User: The target is a DUF192 domain-containing protein from Thermanaerothrix.

Target sequence: MPLGIIQNLTRPLEIPLRVRVCSSYWERLRGLMFHPRLAPYEGILLVEPEEGRFQAAIHMLFMRFDIAVVWINRAGRVVDVRHARPWKGIYMPQQPASYILEIHPIHLSHFRVSDEVEITIL

Starting antibody Fv, with heavy (H:) and light (L:) chains each numbered sequentially: VH: EVQLQQPGPVLVKPGPSVKISCKASGFDITYFSLHWVKQSHGKSLEWIGLVRSALDIYYYNQQFKGKATLTVDTSSSTAYMDLNSLTSEDSAVYYCTRMGLFNYNKNVWGTGTTVTVSS VL: QIVLTQSPALMAASPGEKVTITCSVSSSINSLSLHWYQQKSETSPKPWIYGASSLASGVPVRFSGSGSGTSYSLTISSMEAEDAATYYCQQSKQVPFTFGGGTKLEIK

Predicted structure:
Amino acid sequence: MPLGIIQNLTRPLEIPLRVRVCSSYWERLRGLMFHPRLAPYEGILLVEPEEGRFQAAIHMLFMRFDIAVVWINRAGRVVDVRHARPWKGIYMPQQPASYILEIHPIHLSHFRVSDEVEITIL
Amino acid sequence: EVQLQQPGPVLVKPGPSVKISCKASGFDITYFSLHWVKQSHGKSLEWIGLVRSALDIYYYNQQFKGKATLTVDTSSSTAYMDLNSLTSEDSAVYYCTRMGLFNYNKNVWGTGTTVTVSS
Amino acid sequence: QIVLTQSPALMAASPGEKVTITCSVSSSINSLSLHWYQQKSETSPKPWIYGASSLASGVPVRFSGSGSGTSYSLTISSMEAEDAATYYCQQSKQVPFTFGGGTKLEIK
């Protein structure tokens, strides 16, 4: 599972985010389930096989903490940002997405719709 | 306009080293990874490595560890690749490139530097 | 490392002919991690198709890309003389990034 470094090119992060890149079915399904907590500048990036709204839906079952969810389309633009809470159902982006960034809630104000983002794969 | 400027062709002898520059303009080099790629005549493109200078991240393809050293001078917005212990196998065109994976259609490649190692 | 194998290595097509070139990947990758470059002689590679199917800026609509998993293709619906070039596929799923061997496309 590759490591990635996320940067917001529109509103640069003071400390870039370190994420695990989840592209297989099992990696995406598990996500952050059963983790006791999320470090402030760490998270996961889900890479969906196709761009869509339903394919980019997430669930919060078996989560132990709140997250910020940032949906990113195939062109690297943020299309939705939500505060997701454990056991509050399914979250779906308002526009099609190919990438789903799940990070600490302190970053809810660090991403806005239409922001351009980038990743460095390690 | 985003550009990556590289020097023109260089002719060098086997044994010593050569340092190839890549001058970035039109963007902040500290927010992007810069990659280096080798293209030997009649062969495919080979990825050498990346540098993310603001994070002190340097990642090398195993095939190029010990051969190539990547550095960045952020004050001059210039990346460098140093090739050591030159042999005829190092004769190639070397590109620097800004590979934005989310913004792939905005990636830009340097002008390329042809290195010729002769006896 | 992920090996990309392109076929054919060399081909020619007449104007108006449909052209398809393929890229086989040694292990399954996400289509968003598969990209194509066009390179003409004595120039740098140019981004051409990204995420398997999206055209880079300025690429003619006669180009298309498709595929998933281990099999990808680039298609030109109607060959034009300016399309003569070498085409490379590249994967960005994991480091080291790797390229296909290239397909040299000539005009008849």

Reply: All structures and binding changes here are computational predictions, not measurements.

User: Round 1 changes H:glycine 100 to proline, L:leucine 32 to isoleucine and L:glutamine 94 to serine. On the target, whose residues carry no prefix, H:Gly100 grazes Glu118, L:Leu32 rests against Arg74, Ser98 and Tyr99, and L:Gln94 brushes Pro2 and Ile121. What happens?

Reply: The trio is predicted to be very harmful, leaving no reliable binding pose. Proline might distort the CDR-H3 loop. The starting design remains the template.

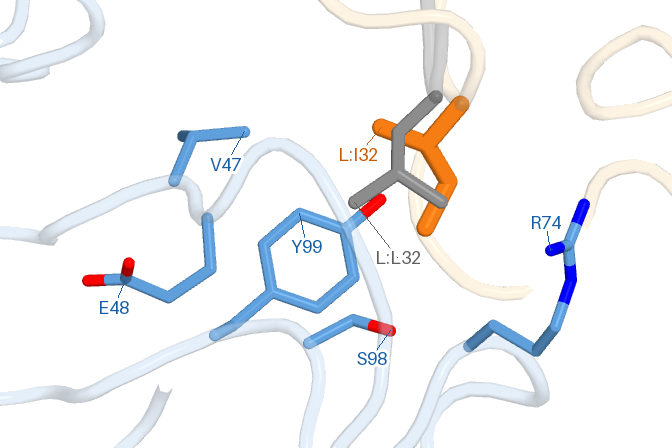
L:leucine 32 to isoleucine near Arg74 and Tyr99, with the old side chain gray, the new one orange and target residues blue. These views use one predicted model apiece and draw its polar contacts as dashes; only those that persist from model to model count as bonds in the text.

User: Round 2 changes H:tyrosine 31, which contacts Gln7 and Pro12, to glutamate, and H:glycine 100 to tyrosine.

Reply: The predicted effect is strongly negative, so both are dropped. Without a dependable structure, the cause is unclear.

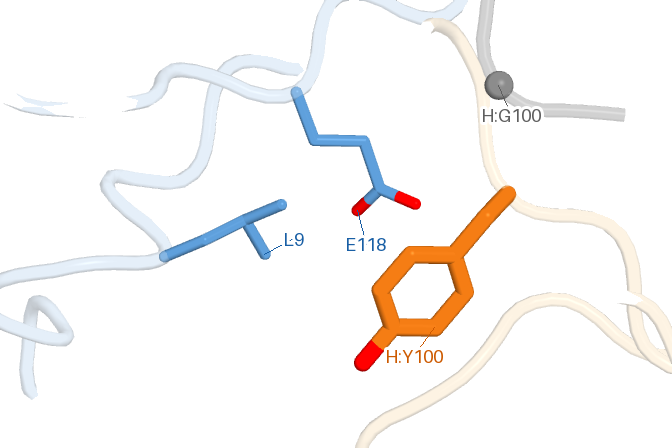
H:glycine 100 to tyrosine near Leu9 and Glu118.

User: Round 3 tries H:leucine 55 to arginine and H:lysine 106 to tyrosine. The leucine lies against Ile5 and Pro16; the lysine pairs with Glu116, close to the like-charged Arg77.

Reply: Expect sharply reduced affinity and no template update. Losing a salt bridge and putting charge on a nonpolar patch could both contribute.

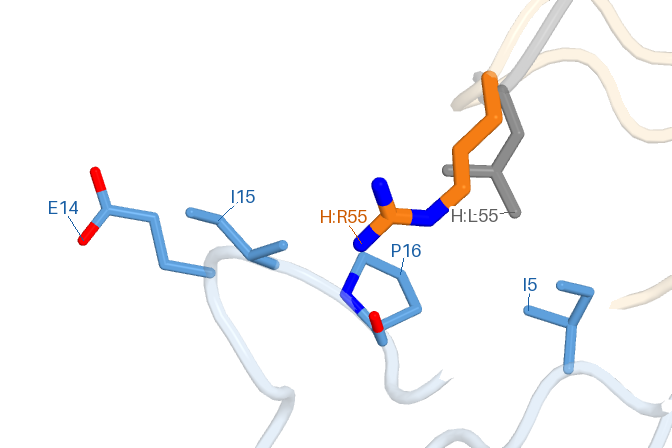
H:leucine 55 to arginine, overlaid on the template's pose, near Ile5 and Pro16.

User: Round 4 changes H:phenylalanine 32 to tyrosine, H:leucine 55 to tyrosine and H:phenylalanine 102 to leucine. H:Phe32 touches Leu9. H:Phe102 fills a pocket including Ile6, Leu45, Ile72, Tyr99, Val117 and Ile119, its backbone hydrogen-bonding to Gly76 and Glu118.

Reply: This set is predicted to be severely damaging and is discarded. No trustworthy complex emerges to show which change is responsible.

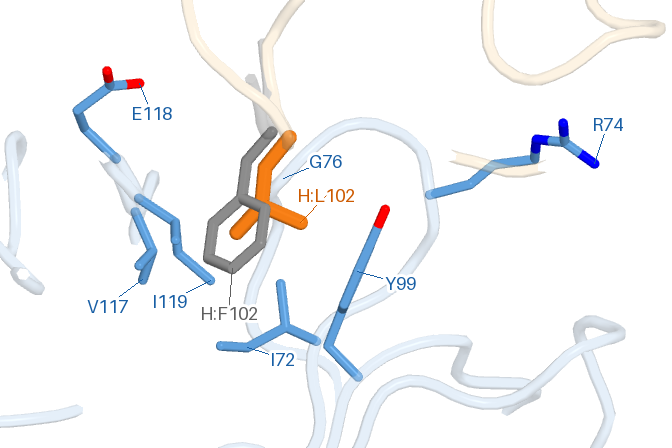
H:phenylalanine 102 to leucine among Ile72, Tyr99 and Val117.

User: Round 5 pairs H:arginine 52 to glutamate with H:leucine 101 to phenylalanine. The arginine skims Ile5, Gln7, Pro16 and Thr120. The leucine contacts Ile119 and Ile121, with a backbone hydrogen bond to Glu118.

Reply: The pair is predicted to be harmless but no better, so the template stays. H:Glu52 touches Ile5 and hydrogen-bonds to Gln7, and H:Phe101 also reaches Tyr99. However, H:Phe102 loses Ile6, Leu45 and its Gly76 bond, perhaps cancelling those gains.

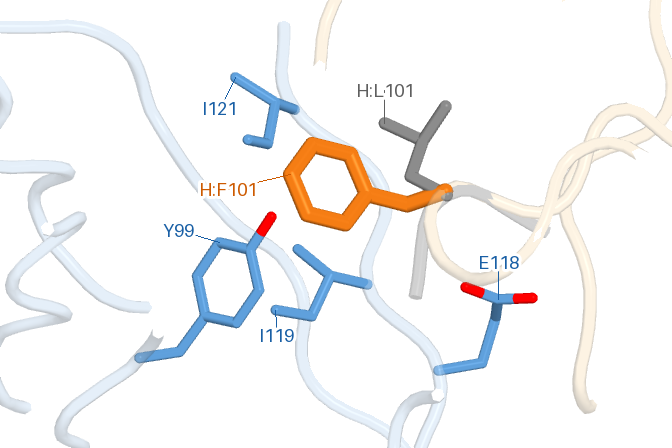
H:leucine 101 to phenylalanine beside Tyr99, Ile119 and Ile121.

User: Round 6 changes H:leucine 50, at the edge of Thr120, Ile121 and Leu122, to methionine. It also changes framework L:tyrosine 50, grazing Arg74 and Ala75, to tryptophan.

Reply: Together they are predicted to diminish binding greatly, and neither is kept. Such faint contacts do not explain the loss.

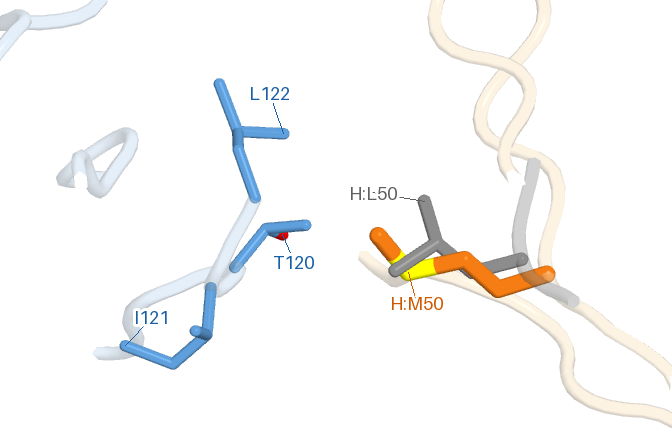
H:leucine 50 to methionine near Thr120, Ile121 and Leu122.

User: Round 7 combines H:phenylalanine 32 to tryptophan, beside Leu9, with H:phenylalanine 102 to tyrosine in the pocket and L:leucine 32 to methionine, beside Tyr99.

Reply: The predicted effect is heavily negative, leaving the template unchanged. A hydroxyl may suit the greasy pocket poorly, though that change is not isolated.

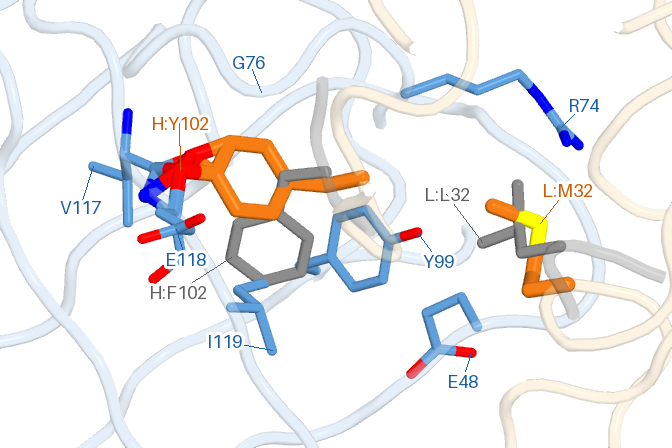
H:phenylalanine 102 to tyrosine and L:leucine 32 to methionine around Arg74, Tyr99 and Val117.

User: Round 8 tries H:leucine 50 to isoleucine, near Thr120, and L:leucine 32 to glutamine, against Arg74, Ser98 and Tyr99.

Reply: These are predicted to be tolerated, without displacing the template. H:Ile50 brushes only Thr120. L:Gln32 keeps Tyr99 and hydrogen-bonds to the Glu48 backbone, suggesting this site accepts polarity. H:Phe102 loses Ile6 and its Gly76 bond.

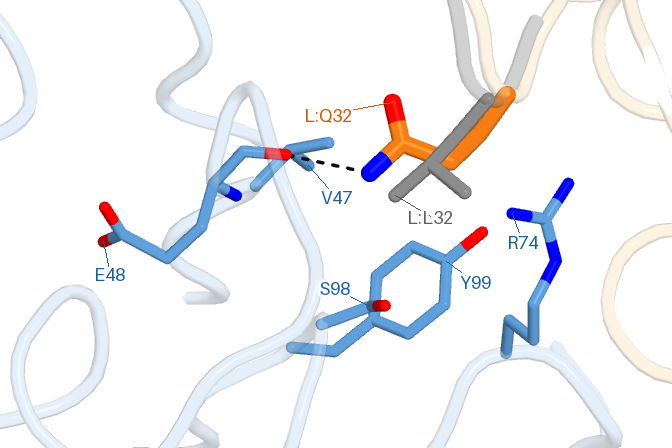
L:leucine 32 to glutamine near Glu48 and Tyr99.

User: Round 9 changes H:arginine 52 to lysine, H:phenylalanine 102 to leucine and L:asparagine 30 to aspartate. L:Asn30 touches Val47 and hydrogen-bonds to the Glu48 backbone.

Reply: The combination is expected to reduce affinity drastically and is set aside. Aspartate cannot donate a hydrogen bond and brings negative charge near Glu48, which may contribute.

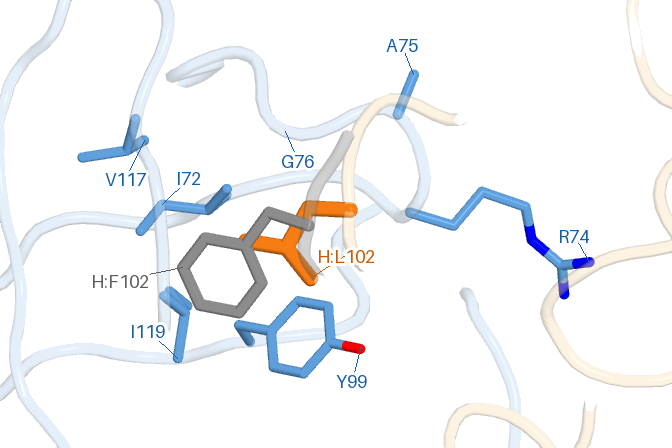
H:phenylalanine 102 to leucine near Ile72, Gly76 and Ile119.

User: Round 10 takes H:leucine 101 to phenylalanine, L:asparagine 30 to tryptophan and L:alanine 52 to glycine. The alanine has no lasting target contact.

Reply: The predicted effect is neutral, so nothing carries forward. H:Phe101 again reaches Tyr99, while L:Trp30 spreads over Val21, Ser23 and Val47. That added surface may be offset by lost hydrogen bonds, its own to Glu48 and that of H:Phe102 to Gly76.

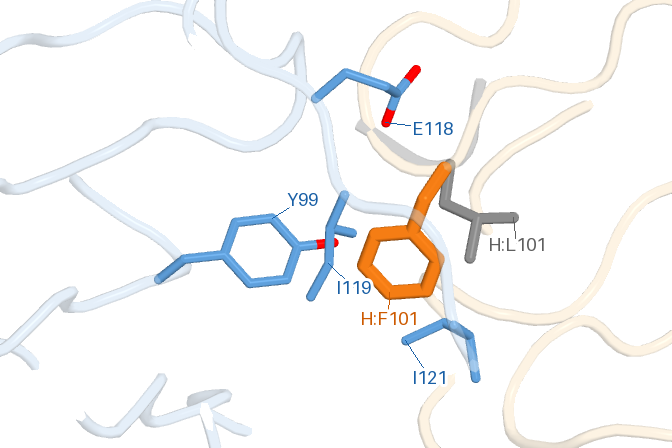
H:leucine 101 to phenylalanine near Tyr99 and Glu118.

User: Round 11 changes H:glycine 100, near Glu118, to serine, and L:phenylalanine 97, which leans on Ile121, to leucine.

Reply: Both are dropped, as the pair is predicted to be very harmful. Leucine may cover Ile121 less well than the ring does.

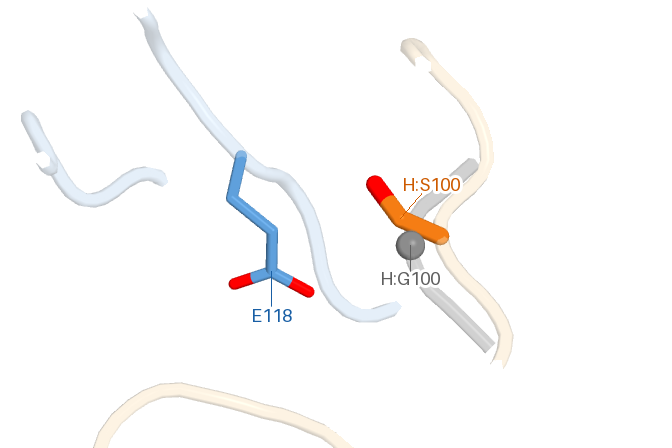
H:glycine 100 to serine beside Glu118.

User: Round 12 tries H:leucine 50 to aspartate and L:serine 54 to valine. The serine hydrogen-bonds to Arg74.

Reply: Binding is predicted to diminish steeply, and the template stands. Valine cannot make that bond, and aspartate may be costly to bury near Ile121 and Leu122.

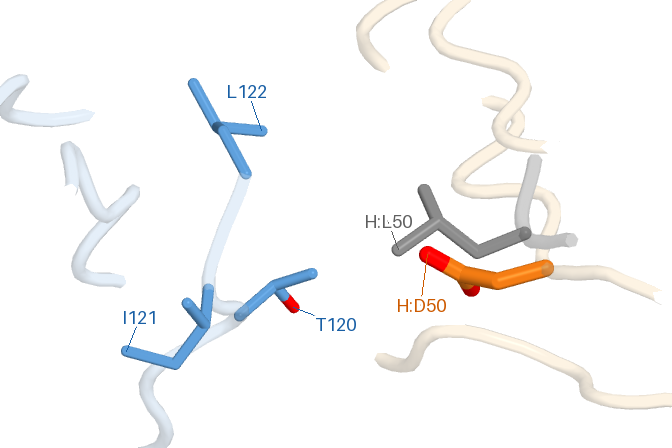
H:leucine 50 to aspartate near Thr120, Ile121 and Leu122.

User: Round 13 changes H:phenylalanine 32 to proline, H:leucine 50 to valine and L:glutamine 94 to glutamate. Of the old residues, only H:Phe32 makes firm contact, with Leu9.

Reply: The set is predicted to be highly damaging and is not retained. Proline could sacrifice that contact and reshape CDR-H1.

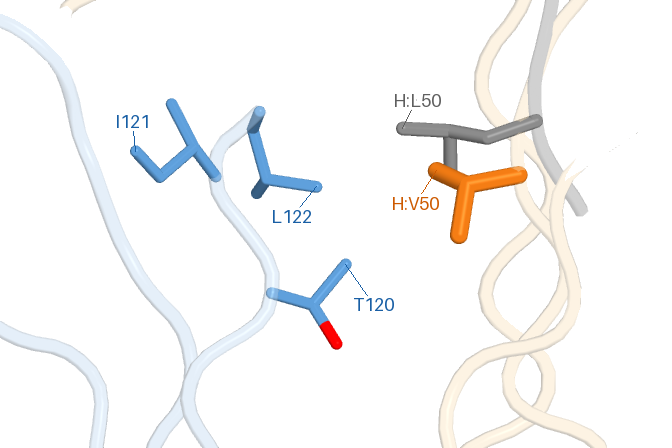
H:leucine 50 to valine beside Thr120 and Ile121.

User: Round 14 changes H:leucine 101, against Ile119 and Ile121, to glutamate, and the pocket's H:phenylalanine 102 to tryptophan.

Reply: The predicted effect is strongly negative, and the template stays. Glutamate puts charge against nonpolar residues near Glu118, and tryptophan may overfill the pocket.

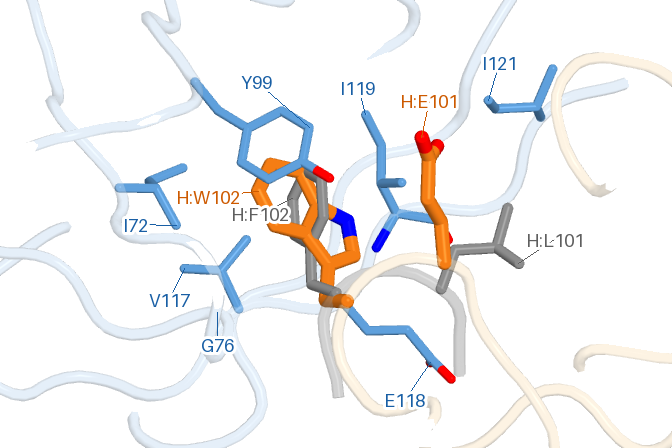
H:leucine 101 to glutamate and H:phenylalanine 102 to tryptophan near Tyr99, Glu118 and Ile119.

User: Round 15 combines H:tyrosine 31 to lysine, H:serine 33 to alanine and H:phenylalanine 102 to leucine. The tyrosine contacts Gln7 and Pro12, and the serine grazes Thr120.

Reply: This trio is predicted to be advantageous and becomes the template. The H:Lys31 backbone hydrogen-bonds to Gln7, H:Ala33 still grazes Thr120, and H:Arg52 now engages both. H:Leu102 keeps both backbone bonds but loses Ile6, Leu45 and Ile72. The gain may therefore come from the CDR-H1 changes, though none is isolated.

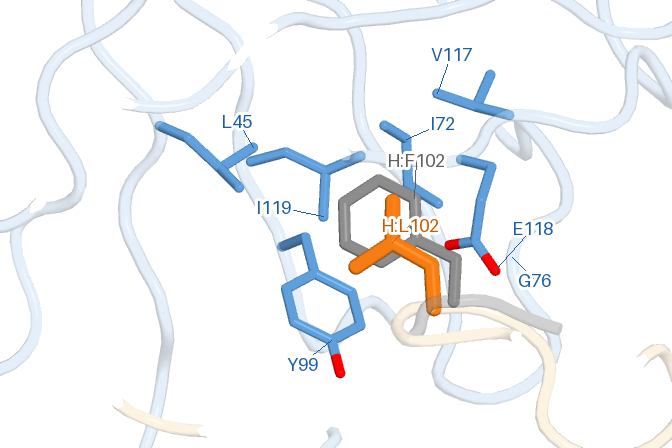
H:phenylalanine 102 to leucine among Leu45, Ile72, Tyr99 and Val117.

User: Round 16 changes H:leucine 55, now resting only on Pro16, to tyrosine, and H:tyrosine 58, which has no stable contact, to threonine.

Reply: The pair is expected to enhance affinity, and both enter the template. H:Tyr55 covers Ile5 and Pro16 and hydrogen-bonds to the Leu13 backbone, while H:Lys31 gains a bond to the Leu9 backbone. The broader ring plausibly suits this patch, although H:Thr58 could act indirectly.

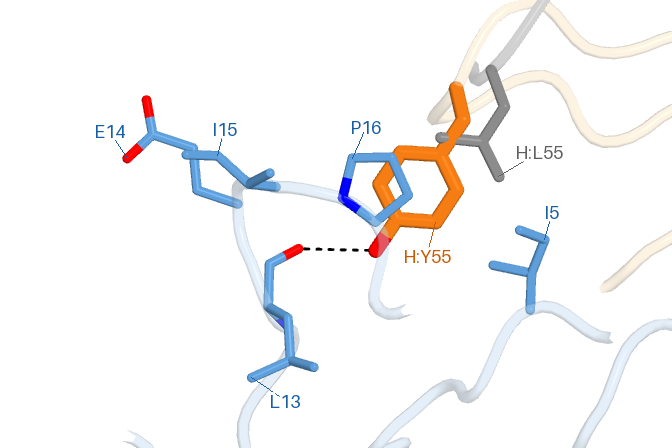
H:leucine 55 to tyrosine near Ile5, Leu13 and Pro16.

User: Round 17 changes H:glycine 100, still skimming Glu118, to arginine, and H:leucine 102, against Tyr99, Val117, Glu118 and Ile119, back to phenylalanine.

Reply: These are predicted to boost binding, and both are kept. H:Arg100 forms salt bridges with Glu116 and Glu118, and H:Phe102 regains Ile6, Leu45 and Ile72, although H:Tyr55 loses its Leu13 bond. Matching the acidic pair and filling the pocket probably both help.

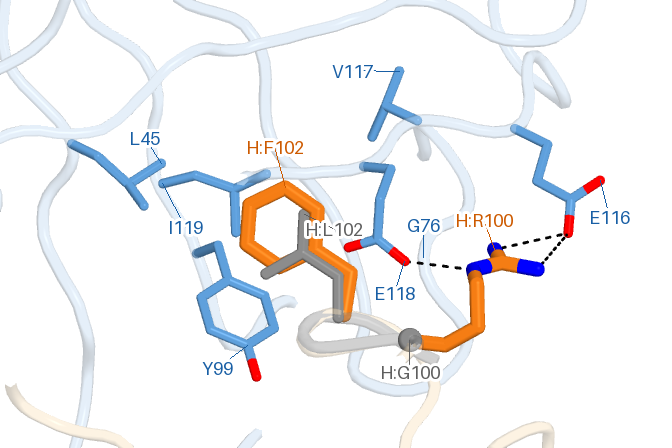
H:glycine 100 to arginine and H:leucine 102 to phenylalanine near Leu45, Glu116 and Glu118.

User: Which design is best overall?

Reply: The round 17 design, with a confidently modelled interface and far better predicted binding than the start. It carries H:Lys31, H:Ala33, H:Tyr55, H:Thr58 and H:Arg100.

Final sequence: VH: EVQLQQPGPVLVKPGPSVKISCKASGFDITKFALHWVKQSHGKSLEWIGLVRSAYDITYYNQQFKGKATLTVDTSSSTAYMDLNSLTSEDSAVYYCTRMRLFNYNKNVWGTGTTVTVSS VL: QIVLTQSPALMAASPGEKVTITCSVSSSINSLSLHWYQQKSETSPKPWIYGASSLASGVPVRFSGSGSGTSYSLTISSMEAEDAATYYCQQSKQVPFTFGGGTKLEIK

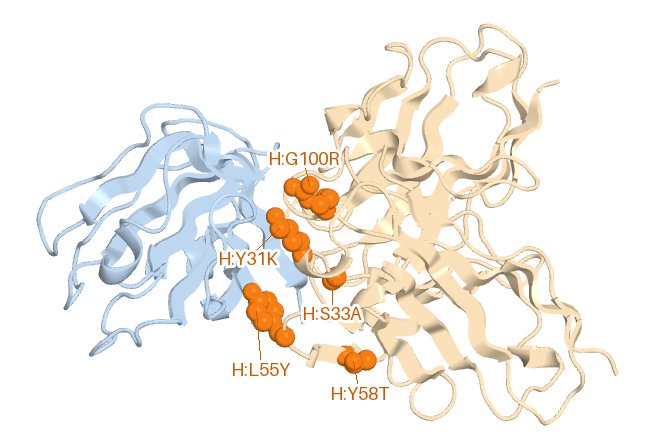
The final complex, with the target pale blue, the binder pale orange and side chains differing from the start as orange spheres.

User: What does this target want from a binder?

Reply: The predictions favor a CDR-H3 that grips the strand from Glu116 to Ile121. H:Arg100 and H:Lys106 supply positive charge for its glutamates, H:101 needs a nonpolar side chain such as leucine or phenylalanine, and H:Phe102 fills the pocket. Leucine can serve there, but reaches less and appears in two strongly unfavorable combinations.

Around that core, they favor H:Lys31 and H:Phe32 at Leu9, H:Ala33 and H:Leu50 at Thr120, and H:Tyr55 over Ile5 and Pro16, though the tyrosine also appears in one poor combination. The light chain contributes L:Phe97 against Ile121 and the hydrogen bond from L:Ser54 to Arg74.

The predictions disfavor proline, serine or tyrosine at H:100, tyrosine or tryptophan at H:102, replacing H:Phe32, and charge at H:50, H:55 or H:101. Each occurs only alongside other changes, so these warnings are tentative.